The target is a bacterial alpha/beta fold hydrolase.

Target sequence: MARPSLRRLSLALLPLLLGACALKTVDITEDQFLRGRKSDWVSDRITRSNLELALPDLPGQSLKGWRLNHPAPKATLIYFYGGGNNLWDNARLMHELAQKLEVDVVSFDVRGTGASGGQTRFETMRADALRIYDQQRKPGQPTLVLGYSLGSVAAVHLAANRPVEGLMVAAGISSFEEARGHFDKLVPWYAKPFVELKFDPAFLQRPQPVDEMPKVQAPTLVMHGEADETLPVQCGDSLAQASKAGWKRYLRIPAKGHGNLPLVSGEGLEALRALVAEAGQRTATVAGR

Starting minibinder sequence: SAEEAFRRFAEEMLAMLRRQFPDFTFRIDDDGAVVTEGDDNAGKPPLVVFYSKSGRLIASILL

All structures and binding changes described here are computed predictions, not experimental observations.

The Phe9Tyr variant is predicted to be a weaker binder than the starting design. Phe9, in the binder's first helix, lies against target Val187, Pro188, Ala191 and Val195. Tyrosine adds only a hydroxyl, which probably fits poorly among these nonpolar groups, although the variant has no reliable pose to confirm this. The starting sequence remains the working design.

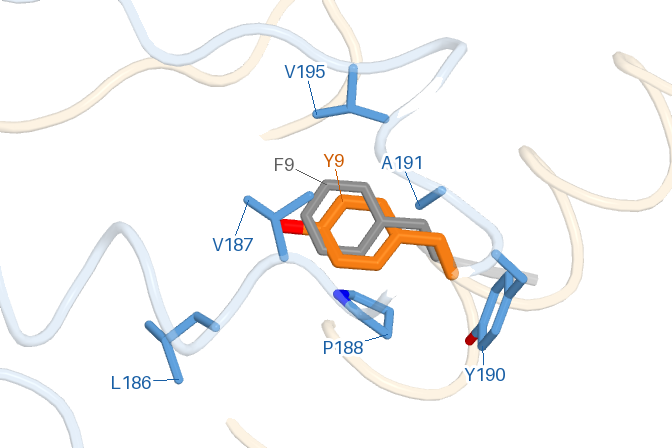
Phe9Tyr beside target Val187, Pro188, Ala191 and Val195, with the old side chain gray, the new one orange and target residues blue. The close-ups each come from a single predicted structure, whose polar contacts are dashed; some don't hold up in repeat predictions, and the text doesn't count them.

Following Arg8Glu + Thr36Ser + Phe50Arg, the modelled complex is less stable. In the working design, Arg8 rests on target Tyr190, Thr36 has no lasting contact, and Phe50, on strand 3, sits among target Leu186, Val187, Val195 and Leu197. Putting a charge into that hydrophobic patch is a likely cost, but the replacements come together and the new pose is uncertain.

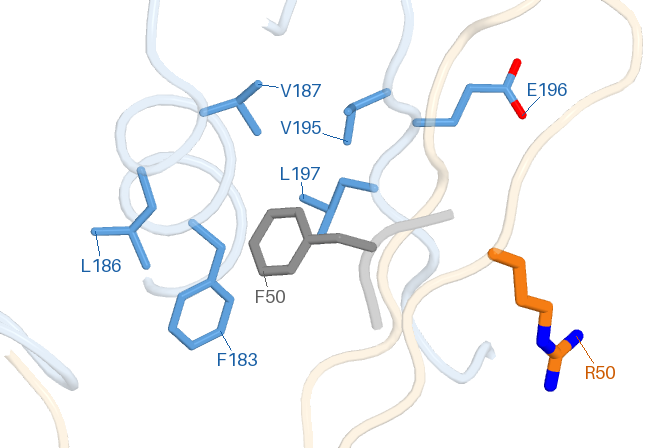
Phe50Arg, overlaid on the earlier pose, near target Leu186, Val187, Val195 and Leu197.

Ile61Phe is predicted to be roughly neutral for binding. The binder shifts, yet this strand 4 position still touches target Phe183, Leu186 and Thr230. The surface appears to accept a larger hydrophobic group without rewarding it, and Ile61 stays.

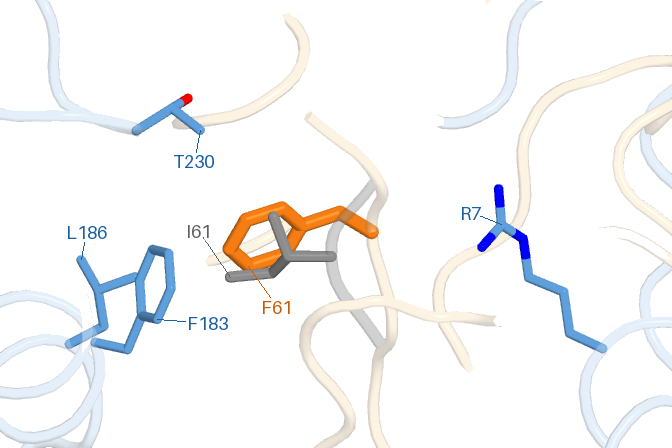
Ile61Phe with target Phe183, Leu186 and Thr230.

Arg19Val lowers predicted binding. Arg19, in the binder's first helix, forms a salt bridge with target Glu229. A short, uncharged valine cannot make that pairing, which plausibly explains the loss, though the variant cannot be placed with confidence.

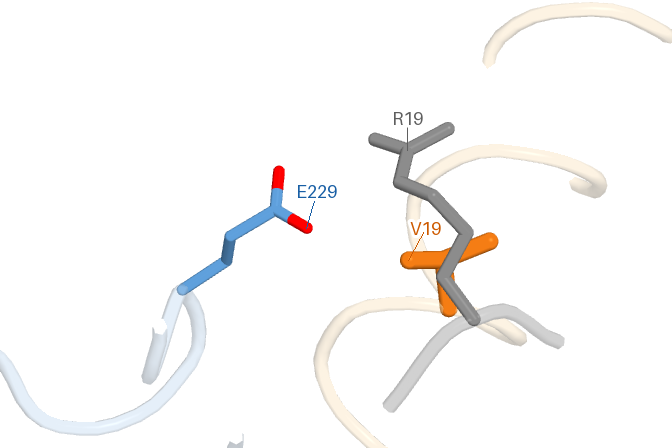
Arg19Val, overlaid on the earlier pose, beside target Glu229.

The Ala2Leu + Phe9Ala + Pro45Lys variant is expected to bind more weakly than the working design. Before the change, binder Ala2 touches target Phe194, while Pro45, in a loop, has no regular partner. Alanine at position 9 removes the ring that covers the patch around target Val187. That is a reasonable suspect, but with three replacements and no dependable pose, the cause stays open.

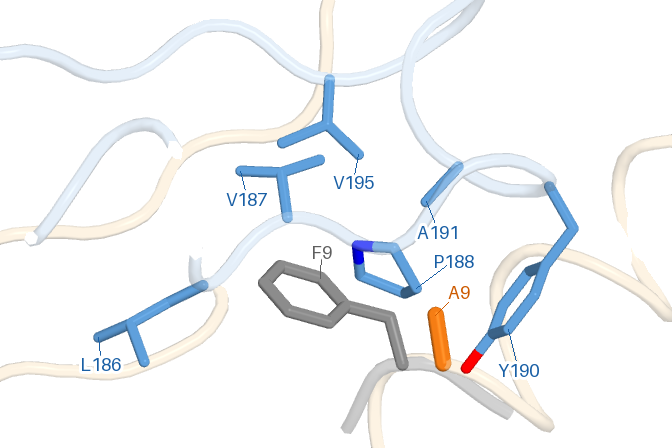
Phe9Ala, overlaid on the earlier pose, near target Val187, Pro188, Ala191 and Val195.

Following Leu63Asn, the complex is predicted to be less stable. The binder's C-terminal leucine hydrogen-bonds through its backbone to target Gly83, Ser149 and Leu150, and nestles against Phe183, Thr230 and Leu231. Asparagine is similar in size, but its amide is costly to remove from water and probably suits this largely nonpolar site poorly. Its own contacts are unresolved.

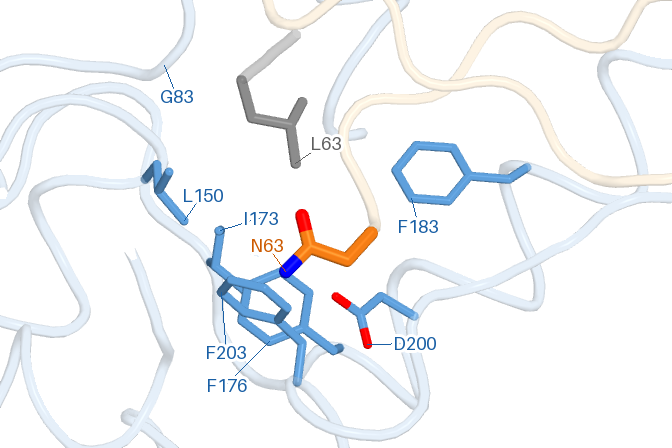
Leu63Asn, overlaid on the earlier pose, among target Gly83, Leu150, Phe176 and Phe183.

Lys44Asn is strongly favorable for predicted binding and is carried into the working design. The lysine, in a binder loop, simply leans on target Asn85. In a shifted pose, the asparagine hydrogen-bonds to the backbones of target Arg111 and Thr120 and to the Thr120 side chain, while lying against Gly112 and Thr120. A compact amide can both donate and accept hydrogen bonds, which seems to suit these target loops.

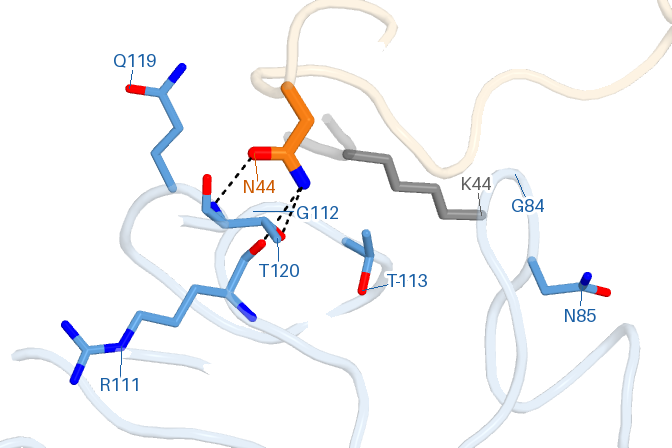
Lys44Asn with target Asn85, Arg111, Gly112 and Thr120.

Here Phe9Ala + Ala42Met + Ile61Tyr sharply lowers computed binding. The binder again loses its ring at position 9. Loop residue Ala42, which only grazes target Gly112, grows much larger, and position 61 gains a hydroxyl-bearing ring where it meets target Phe183 and Leu186. Any of these could contribute, and no trustworthy pose separates them.

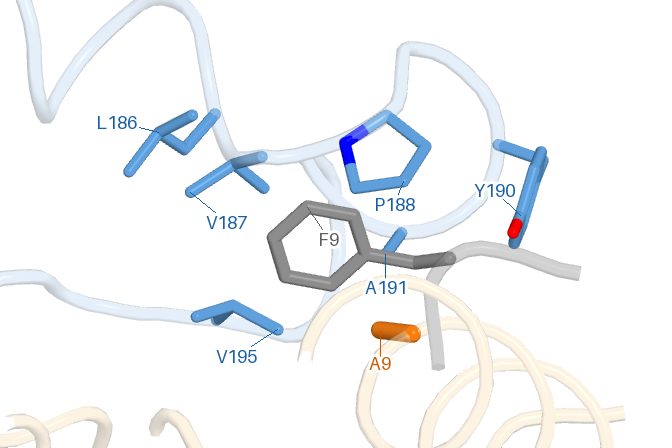
Phe9Ala with target Val187, Pro188, Ala191 and Val195.

The Ile58Phe variant is predicted to be a far weaker binder than the working design. Ile58, on binder strand 4, touches target Val195, as do binder Phe9 and Phe50. A rigid ring may crowd this cluster or disturb the binder's own fold, though the variant's placement is uncertain. Notice that the same replacement is tolerated at position 61: the surroundings matter as much as the side chain.

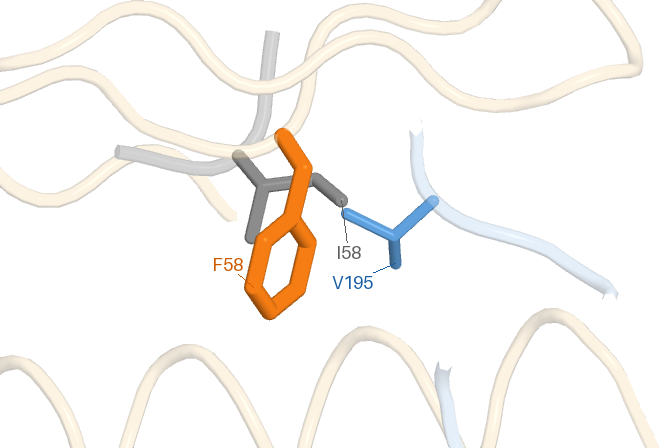
Ile58Phe, overlaid on the earlier pose, beside target Val195.

Following Asn44Asp, the modelled complex is less stable. The binder moves and loses its hydrogen bonds to target Arg111 and Thr120. The aspartate instead touches target Gly83 and Thr113 and bonds to the backbone of Gly84. Aspartate has nearly the shape of asparagine but is charged and lacks the side-chain donor, suggesting that the neutral amide matters here. Asn44 stays.

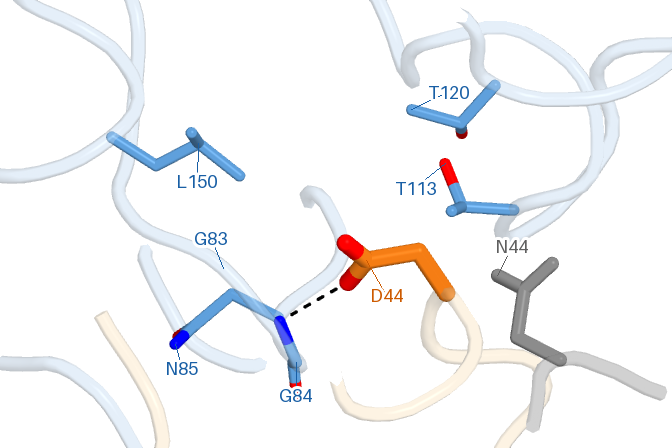
Asn44Asp, with the earlier binder overlaid on the new pose, near target Gly83, Gly84, Thr113 and Thr120.

Val49Ala is predicted to be favorable for binding and joins the working design. This strand 3 residue makes a main-chain hydrogen bond with target Lys198 both before and after, so its own contacts do not explain the gain. Nearby, binder Leu47 picks up a contact with target Leu150; perhaps the smaller side chain lets this segment settle differently.

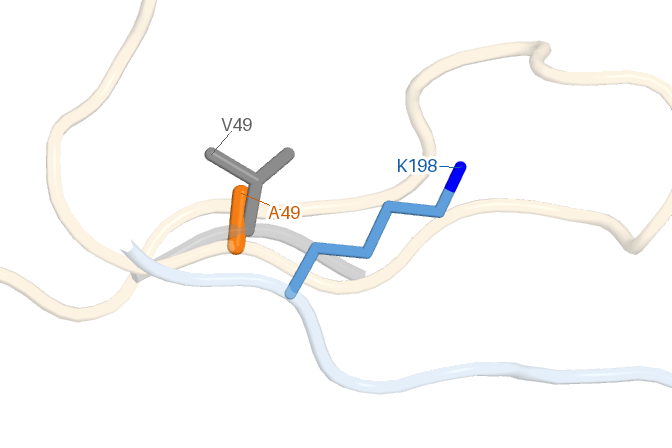
Val49Ala beside target Lys198.

Here Phe9Met + Glu37Val + Asp40Tyr greatly lowers predicted binding. Met9 keeps the nonpolar partners of Phe9 and adds a backbone hydrogen bond to target Tyr190, and binder Ala5 now reaches target Ala191. Among the binder's loop residues, position 37 still has no stable contact and position 40 still only brushes target Asn86. These contacts do not account for so large a loss. Flexible methionine may fill the site less well than a ring, but its effect is not isolated.

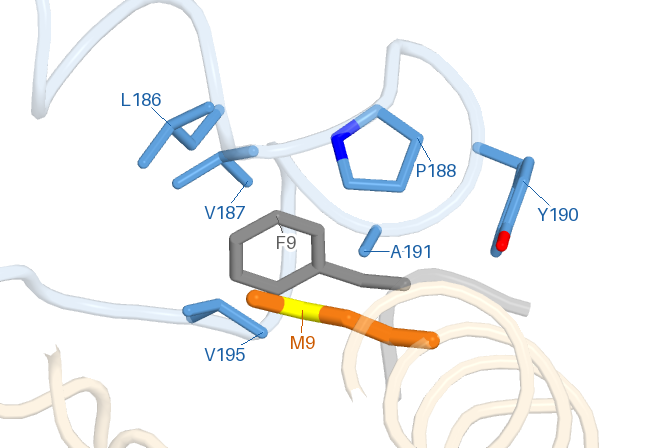
Phe9Met with target Val187, Pro188, Tyr190, Ala191 and Val195.

The Tyr51Arg variant is expected to bind about as well as the working design. Either residue, on binder strand 3, pairs its backbone with that of target Glu196 and lies along Lys198. Main-chain pairing can survive a very different side chain, which may explain the tolerance. Binder Lys53 loses a backbone bond to target Phe194, and binder Ile58 parts from target Val195, without an evident net cost. Tyr51 is retained.

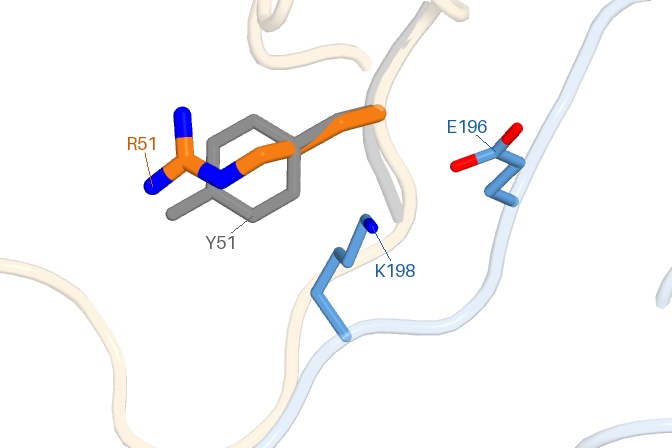
Tyr51Arg with target Glu196 and Lys198.

Following Arg8Asn + Thr36Arg + Asp40Pro, the computed complex is more stable, and all three enter the working design. Binder Asn8 still rests on target Tyr190. Arg36 reaches from strand 2, where threonine had no partner, to form a salt bridge with target Asp89 and a hydrogen bond to the Gly84 backbone. Pro40 sits against target Asn85 and Asn86, where aspartate only skimmed Asn86, and may also stiffen its loop.

Elsewhere, binder Leu47 trades target Leu150 and Phe203 for Thr120, binder Leu63 gains target Phe176, and binder Glu12 loses its packing against target Tyr190. The new contacts at positions 36 and 40 plausibly drive the gain, but no single replacement can be credited.

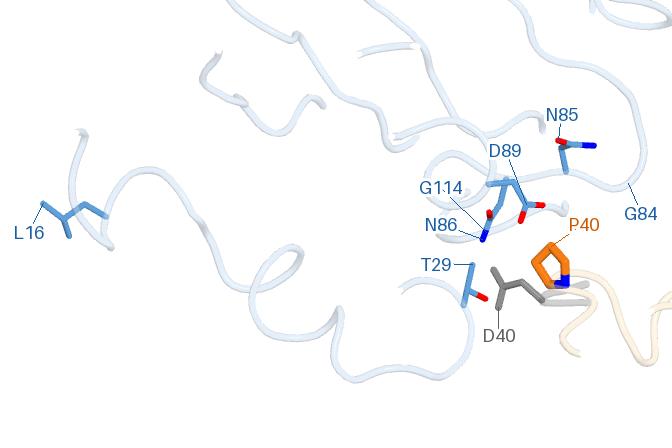
Asp40Pro near target Gly84, Asn85, Asn86 and Asp89.

Phe21His is about neutral for predicted binding. The phenylalanine, in a binder loop, touches target His258 and Gly259, whereas histidine keeps only Gly259. The contact with His258 therefore seems to add little, and the working design keeps Phe21.

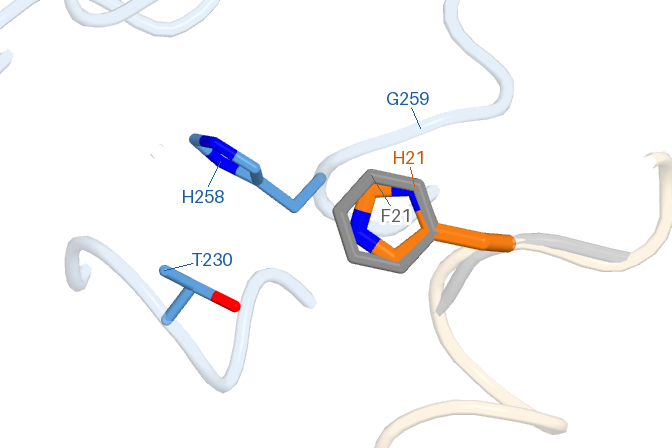
Phe21His beside target His258 and Gly259.

Here Met16Ser + Asn41Ser + Leu47Pro lowers modelled binding. In the binder's first helix, Met16 lies against target Leu186 and Glu229, while serine offers just a hydrogen bond to Glu229. Binder position 41 gives up target Thr113 for a faint touch on Gly84 and Asn85. Binder position 47 leaves target Thr120, bonding to the Asp200 backbone and meeting Phe203. Binder Phe24 and Pro40 also gain contacts around target Gly84, Asn85 and Asp89. Lost hydrophobic packing may outweigh these additions, though the three effects cannot be separated, and none of the replacements is kept.

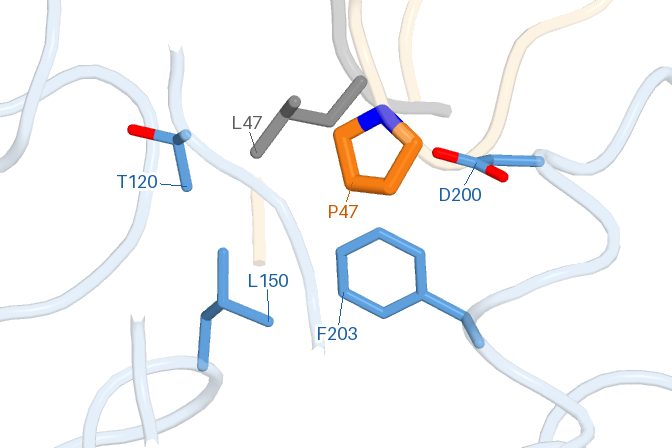
Leu47Pro with target Thr120, Leu150, Asp200 and Phe203.

The best design of the series carries Arg8Asn + Thr36Arg + Asp40Pro + Lys44Asn + Val49Ala. It is predicted to bind far better than the start, and its interface is modelled with confidence.

Final sequence: SAEEAFRNFAEEMLAMLRRQFPDFTFRIDDDGAVVREGDPNAGNPPLVAFYSKSGRLIASILL

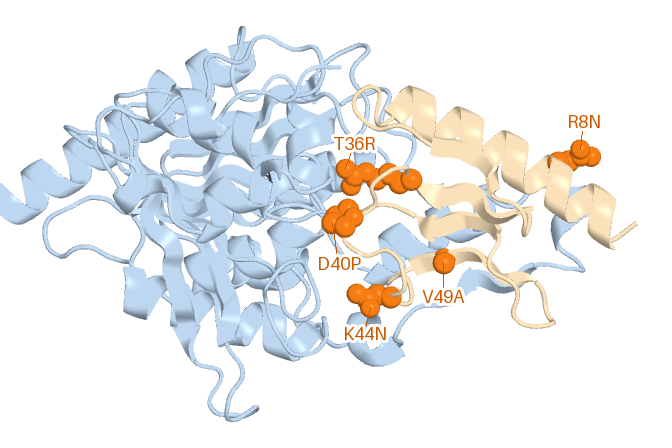
The whole final complex, with the target pale blue, the binder pale orange and side chains that differ from the start as orange spheres.

Against this target, the predictions favor a well-fitted hydrophobic center. Binder Phe9, Phe50 and Ile58 gather around target Val195, and binder Ile61 and Leu63 meet target Phe183. Alongside them, binder strand 3 pairs with the backbone of target Glu196 and Lys198, with alanine preferred to valine at position 49.

Around that center, the predictions favor specific polar partners: a neutral amide at binder position 44 for the target backbone near Gly112, and arginine at 19 for target Glu229. Arginine at 36, facing target Asp89, is favored as part of a set with Pro40 and Asn8. Binder positions 21, 51 and 61 tolerate histidine, arginine and phenylalanine, respectively, without clear gain.

The predictions argue against a hydroxyl on the ring at binder position 9, valine at 19, a carboxylate at 44, a phenyl ring at 58 and a polar amide at 63. Losing the ring at 9, placing a charge at 50 and shortening Met16 also look unfavorable, although those changes appear only in combination with others.